Mutating a nanobody against a Puia dinghuensis sigma-70 domain protein

The target is an RNA polymerase sigma-70 region 2 domain-containing protein from Puia dinghuensis.

Target sequence: MKNQAPKPKTQQAMKEMDPYAEEQELLLALEKREVKAFLRLFKDYNDDLMIFAYSQLNNQKKAEETVQELFEELWSAGRFKEIKPPIYKFLVGELSRICESKISQ

Starting nanobody, numbered sequentially along its chain: EVQLQASGGGLVQAGGSLRLSCAASRSISNARLLGWYRQAPGKQRELVASIFLNGLKYYPDSVKGRFAISRDNAENTVYLQMNSLKPEDTAVYYCNTMDSVTDEFWGQGTQVTVSS

Predicted starting complex, target first:
Amino acid sequence: MKNQAPKPKTQQAMKEMDPYAEEQELLLALEKREVKAFLRLFKDYNDDLMIFAYSQLNNQKKAEETVQELFEELWSAGRFKEIKPPIYKFLVGELSRICESKISQ
Amino acid sequence: EVQLQASGGGLVQAGGSLRLSCAASRSISNARLLGWYRQAPGKQRELVASIFLNGLKYYPDSVKGRFAISRDNAENTVYLQMNSLKPEDTAVYYCNTMDSVTDEFWGQGTQVTVSS
């Protein structure tokens, strides 16, 4: 069994150790264009988004490019205010839109 | 290593229904993505339903509203309920589990044939 990071001891200590532990905290930081929040979004979701893109495109290079395109659109277009929790559902929905456009071409 | 067995295919009239089952040899409760795919002769395999570990489901527009994926972790089984079937749904259907892009397992396919 793989080890996990130690759990925070209190709610206040948790926020100080990980300011993005809650989705709402992460979304607020993304709306402010905090680079650390964007890197955390990538860290938390990239692996599952890669699996999903690959499941549709059956091509690892295209999956990588498509997931990269998603993150670039979110950052450059400032679309973080559009995200409604759960973040996972929003990201999968947007990724599926991009994947479908590539299958149609 | 996970072994998968898909079953429940057959011949059905257009407008009919079928329920596919995919039994896994061990627990699927932690599988990151479970999916159903289909492949018609001369065509590429395509995803028709996914269910994520957190319960989120995905369907392409071609089957949305007609197909429903579900999982039964106690029975280590994933299902595909197919309703309002059309001749273009004719294909070999496969189930799949993924933990990463390099860590995927496929079941043997089951033939679904929809007559007009």

All structures and binding outcomes here are computed predictions, and none has been measured.

1. The first mutant carries D99N and V101I, both in the nanobody's CDR3 loop. In the starting design, our first template, D99 grazes target I51, while V101 rests against target M50, Y54 and Q60. The pair is predicted to boost binding greatly, and this mutant becomes the template. Both new residues keep the same partners. Isoleucine may fill this largely hydrophobic patch more fully, and losing a negative charge may help near target D47 and D48, but the two effects cannot be separated.

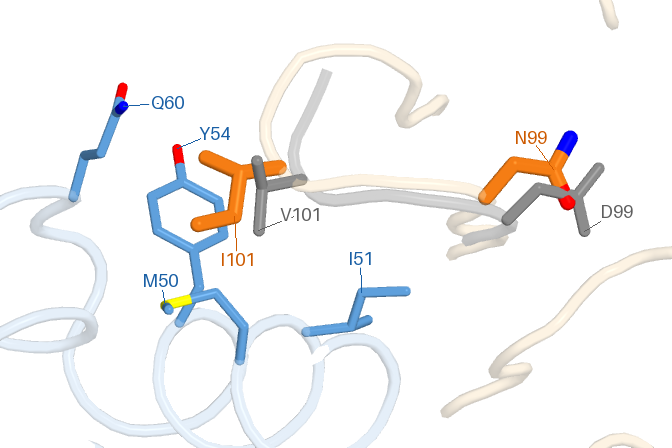
D99N and V101I beside target M50, I51, Y54 and Q60, with old side chains in gray, new ones in orange and target residues in blue. Dashes in these pictures mark polar contacts in a single prediction; the discussion ignores those that don't recur across predictions.

2. Next come N30G in CDR1 and E104Q in CDR3. N30 has no lasting contact with the target, and E104 forms a hydrogen bond with target Y54. The mutant ranks higher, so both mutations are carried forward. G30 also stays off the target, Q104 only brushes Y54, and nanobody R32 and L33 lose their packing against target I51 and F52, respectively. These contacts do not explain the gain.

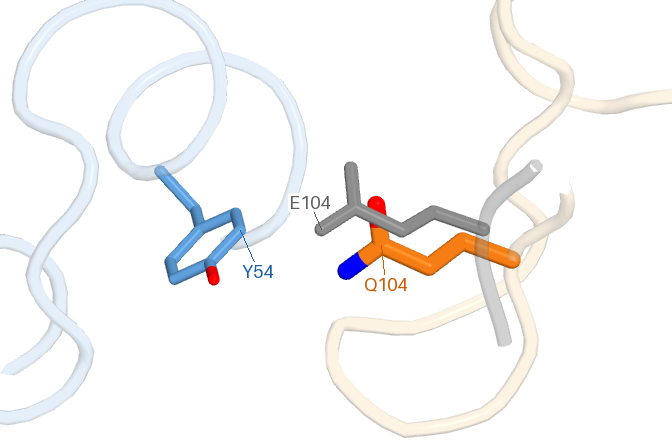
E104Q next to target Y54.

3. R32N changes a CDR1 arginine that forms a salt bridge with D48 on a target helix. This mutant is predicted to bind worse, and the template stays. Asparagine makes only glancing contact with target D48 and I51. It is shorter than arginine and uncharged, so the missing salt bridge is the likely cost.

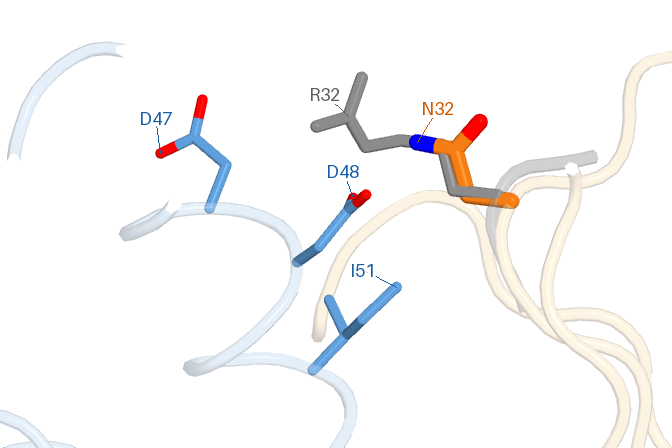
R32N with target D47, D48 and I51.

4. Here R32N is combined with M98V in CDR3. In the template, R32 pairs with target D48, and M98 lies against target I51 and Y54. The mutant ranks far lower and is dropped. It cannot be placed reliably on the target, so its contacts are unknown. Since R32N alone costs less, M98V appears to add to the damage, perhaps because a short, branched valine cannot reach as far as methionine.

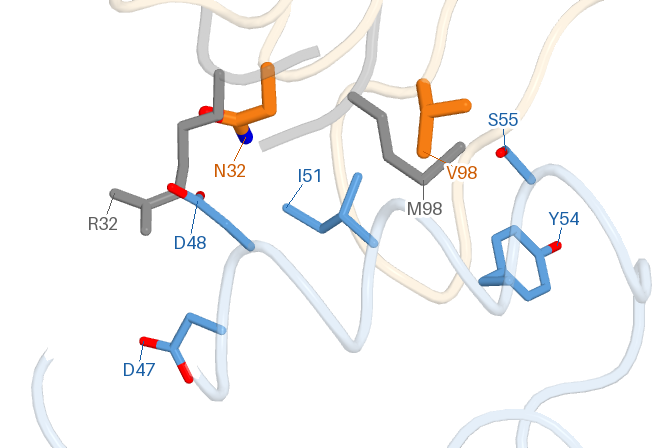
R32N and M98V with target D47, D48, I51, Y54 and S55.

5. R32K and L33I alter neighbors in CDR1, where R32 bridges to target D48 and L33 sits against target I51. Together they are predicted to diminish binding sharply, and neither is kept. Yet lysine preserves the salt bridge, and isoleucine touches both I51 and F52 of the target, so the contacts offer no clear cause. Arginine's broad charged tip or leucine's particular branching may matter, or both.

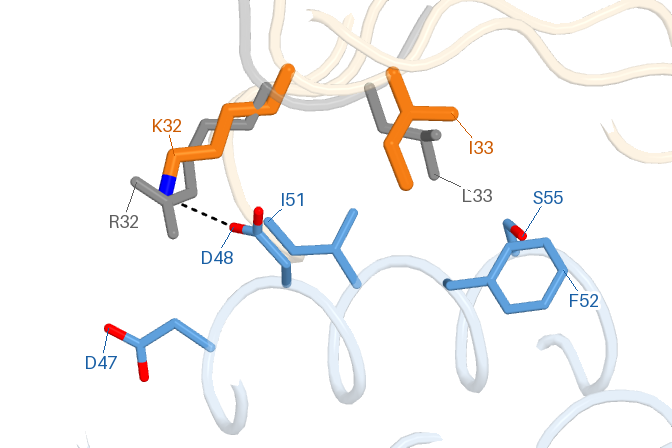
R32K and L33I with target D47, D48, I51, F52 and S55.

6. This mutant pairs F52L in CDR2 with Q104D in CDR3. The nanobody's F52 nestles among target F52, Y88 and V92, while Q104 skims target Y54. It is predicted to bind far worse, leaving the template unchanged. No dependable binding arrangement emerges. Taking an aromatic ring out of a hydrophobic cluster could be responsible, as could returning a negative charge to position 104.

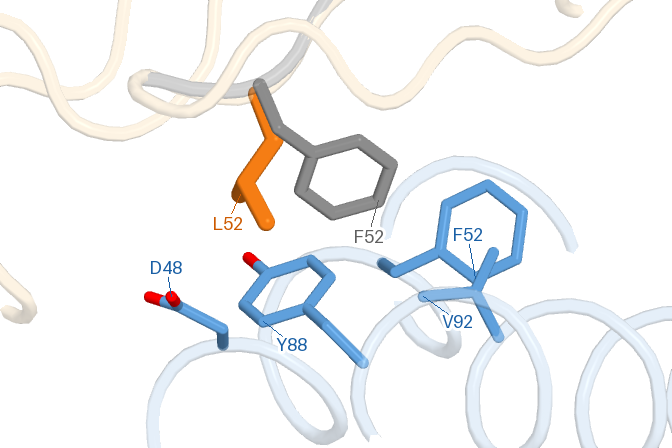
F52L, superimposed on the template's pose, with target D48, F52, Y88 and V92.

7. The mutations are now S50G in CDR2 and I101A in CDR3. S50 lightly touches target F52 and S55, and I101 in the current template packs against target Y54 and Q60. The result ranks far below the template and is set aside. G50 has no stable contact, and A101 retains only Y54. Nanobody Y58 also trades hydrogen bonds with target Q56 and E100 for one with S96. Reduced packing at position 101 is a plausible cause, though glycine could also loosen the support for CDR2.

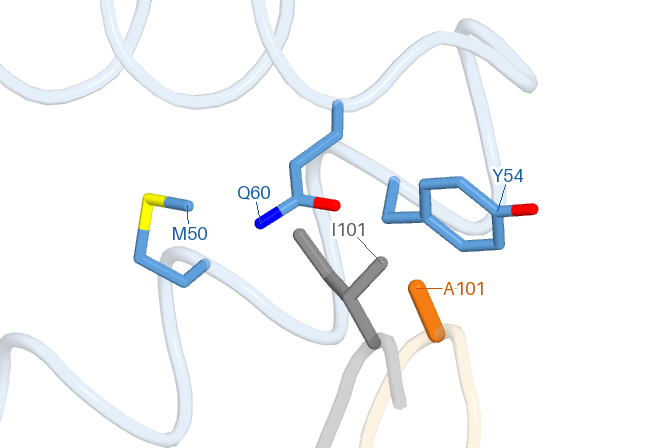
I101A with target M50, Y54 and Q60.

8. R32Y puts an aromatic side chain in place of the arginine that pairs with target D48. On its own, this mutation is predicted to diminish binding greatly, so R32 stays. The model finds no trustworthy placement for the mutant. Like asparagine, tyrosine cannot form the salt bridge, and its rigid bulk may explain why it fares even worse.

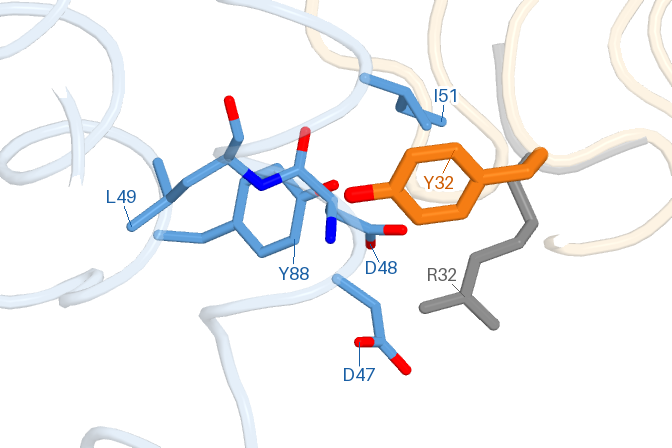
R32Y, superimposed on the template's pose, with target D47, D48, L49, I51 and Y88.

9. F52L returns, this time with N54W, also in CDR2. Nanobody F52 contacts target F52, Y88 and V92, and N54 leans on the same Y88. This mutant ranks lower and is not adopted. Leucine and tryptophan keep all those partners, and nanobody R32 regains packing against target I51, so the contacts leave the loss unexplained. Leucine may fit the aromatic cluster less snugly than phenylalanine, but the tryptophan could equally be at fault.

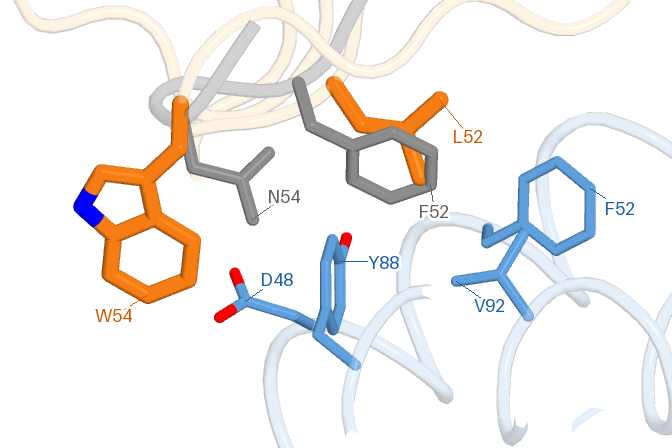
F52L and N54W with target D48, F52, Y88 and V92.

10. Within CDR3, M98Q comes with I101V, which restores the starting valine. M98 packs against target I51 and Y54, and I101 against target Y54 and Q60. The mutant is predicted to bind much worse, and the template holds. Q98 still touches I51 and forms a hydrogen bond with its backbone, but loses Y54, while V101 contacts target M50, I51 and Y54. A polar amide may be a poor substitute for methionine on this hydrophobic surface, although the smaller valine may share the blame.

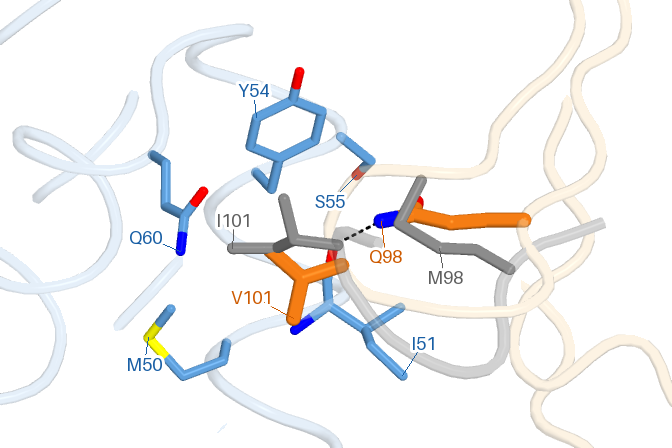
M98Q and I101V with target M50, I51, Y54, S55 and Q60.

11. L33Y and S100Y introduce tyrosines into CDR1 and CDR3. L33 presses against target I51, which S100 only just reaches. The pair ranks far lower and is discarded. Y33 contacts target I51 and S55, Y100 grazes target D47 and I51, and nanobody F52 loses its contact with target V92. The added bulk may shift the nanobody enough to disturb CDR2 packing, but neither tyrosine is tested alone.

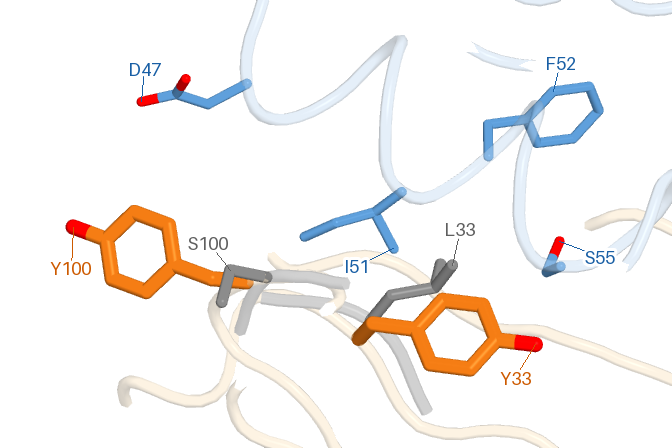
L33Y and S100Y with target D47, I51, F52 and S55.

12. A31T changes a CDR1 alanine that makes no persistent contact with the target. The mutant is predicted to bind better and becomes the new template. Threonine makes no persistent contact either, so direct interactions do not account for the improvement. One possibility is that it steadies the loop carrying R32 and L33.

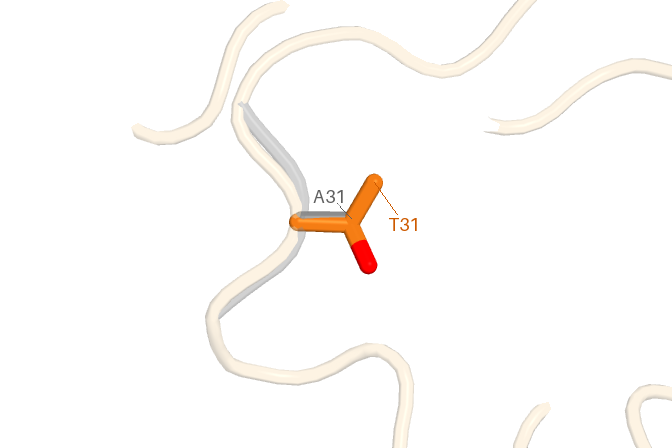
A31T, with no target residue close enough to be drawn.

13. L33F replaces the leucine lying against target I51 with phenylalanine. It ranks lower than the template, so leucine remains. F33 touches target I51 and S55, while nanobody F52 gains target D48 and I51 and loses V92. The same loss of V92 accompanies tyrosine at position 33, which suggests that a ring here unsettles the neighboring hydrophobic cluster.

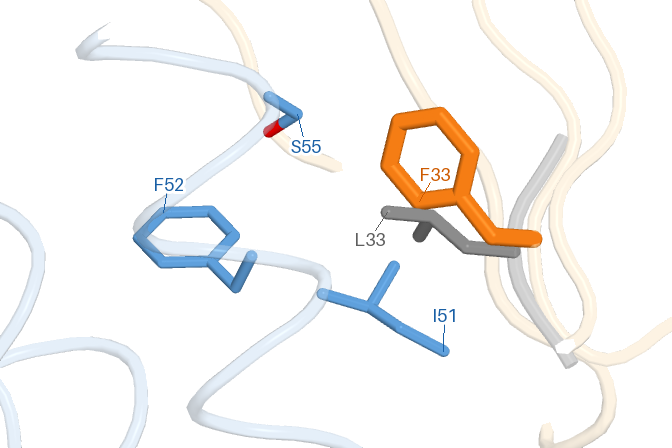
L33F with target I51, F52 and S55.

14. R32V is paired with Q104A. In this template, R32 both bridges to target D48 and packs against target I51, while Q104 brushes target Y54. The mutations are predicted to diminish binding substantially and are left behind. V32 keeps I51 but has no salt bridge, and A104 has no regular partner. New contacts elsewhere, including a hydrogen bond from nanobody Y37 to the backbone of target S55, do not make up the difference. Losing the charge pair probably contributes, as in the other neutral replacements of R32.

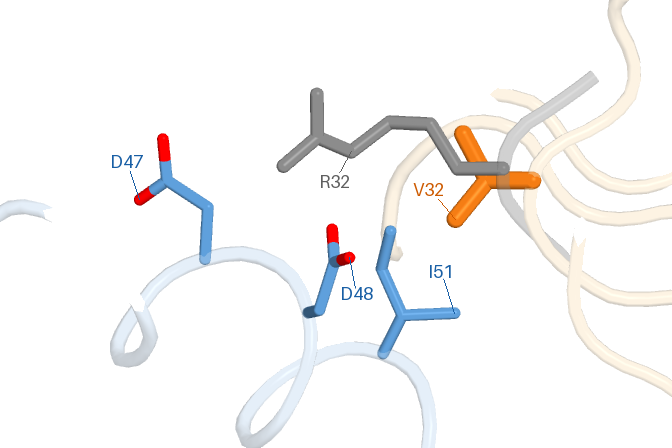
R32V with target D47, D48 and I51.

15. N54R and L56I both fall in CDR2. N54 touches target Y88, and L56 spans target Y88, K89 and V92. This mutant is predicted to bind worse, so the template is retained. R54 keeps Y88 and adds a salt bridge with target D48 and a hydrogen bond to the backbone of target D44, whereas I56 loses V92. The lost hydrophobic packing may outweigh the polar gains, especially as D48 already has a partner in nanobody R32.

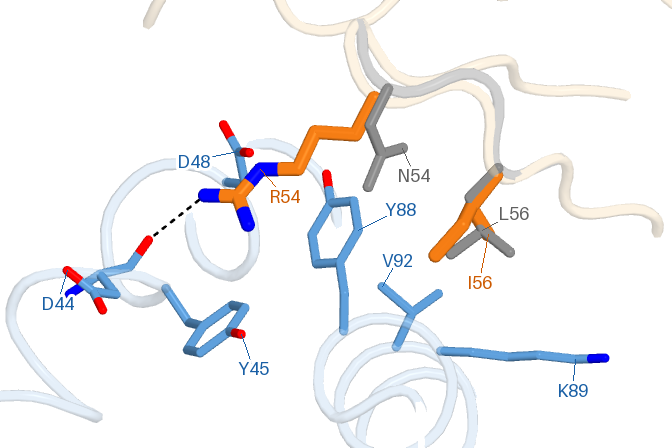
N54R and L56I with target D44, Y45, D48, Y88, K89 and V92.

16. L33N and S100N place asparagines in CDR1 and CDR3. Both original residues meet target I51, L33 closely and S100 faintly. The mutant ranks much lower and is not carried forward. The asparagines touch I51 in much the same way, but nanobody F52 again leaves target V92 for D48 and I51. That shift therefore does not require a ring at position 33. Leucine's shape and nonpolar surface may both help seat the interface, though an effect of S100N cannot be excluded.

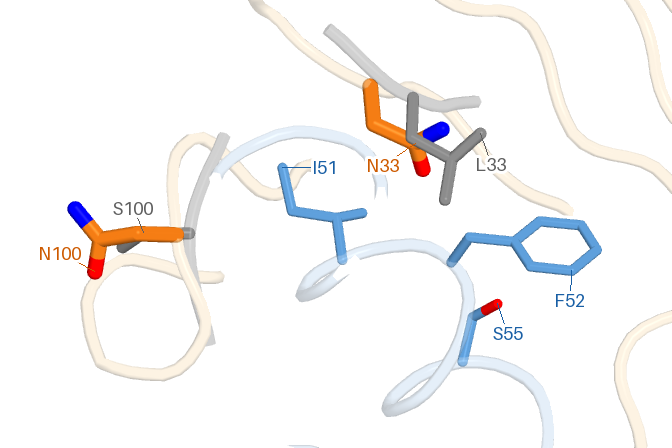
L33N and S100N with target I51, F52 and S55.

17. N54L in CDR2 is combined with S100E in CDR3. N54 rests on target Y88, and S100 lies at the edge of target I51. The mutant is predicted to bind far worse, and the template stands. L54 loses steady contact with the target and E100 only grazes I51, although nanobody L33 and L47 pick up target F52 and Q56, respectively. The cause may be the lost Y88 contact, or a new negative charge near the target's acidic D47 and D48.

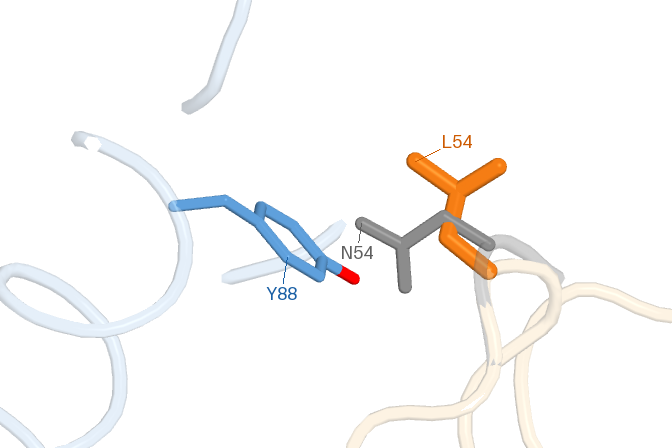
N54L next to target Y88.

The best design overall is mutant 12, which carries N30G, A31T, D99N, V101I and E104Q. It ranks far higher than the starting nanobody, and its interface is predicted with confidence.

Final sequence: EVQLQASGGGLVQAGGSLRLSCAASRSISGTRLLGWYRQAPGKQRELVASIFLNGLKYYPDSVKGRFAISRDNAENTVYLQMNSLKPEDTAVYYCNTMNSITDQFWGQGTQVTVSS

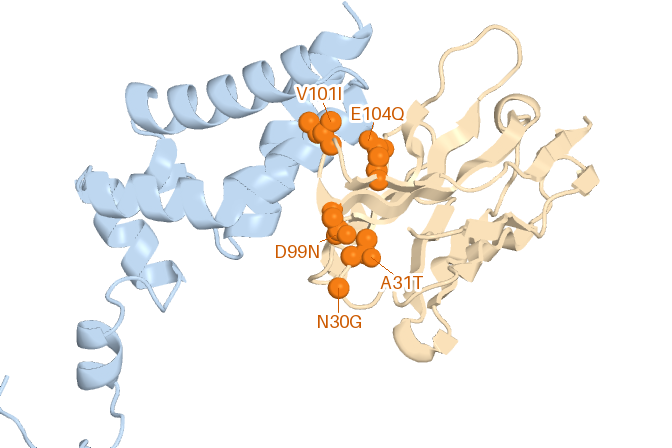
The whole final complex, with the target in pale blue, the nanobody in pale orange and side chains that differ from the start as orange spheres.

The predictions favor a binder that covers the target's helical surface around I51, F52 and Y54 with well-fitted hydrophobic side chains and offers D48 a positive partner. On the nanobody, that means arginine at 32 for the salt bridge, leucine at 33 against target I51, methionine at 98 across target I51, Y54 and S55, and isoleucine at 101 against target Y54 and Q60. Single mutations support the choices at 32 and 33, while the evidence at 98 and 101 comes from pairs.

Around target Y88 and V92, the predictions favor keeping the nanobody's aromatic F52, small polar N54 and aliphatic L56, again on paired evidence. Nanobody Y58 adds hydrogen bonds to target Q56 and E100, and framework residues Y37 and L47 lie against target S55, though none of these three is mutated here. Threonine is favored over alanine at nanobody position 31, despite making no steady contact.

The changes to avoid, by these predictions, are neutral residues at nanobody position 32, rings or polar groups at 33, and smaller or more polar side chains at 98 and 101. Acidic residues at 99, 100 and 104 also deserve caution, since each appears on the lower-ranked side of a comparison, though always alongside another mutation. Every mutant in which nanobody position 52 or 56 loses contact with target V92 ranks lower, even when new contacts form, so preserving that hydrophobic fit looks more valuable than adding interactions around it.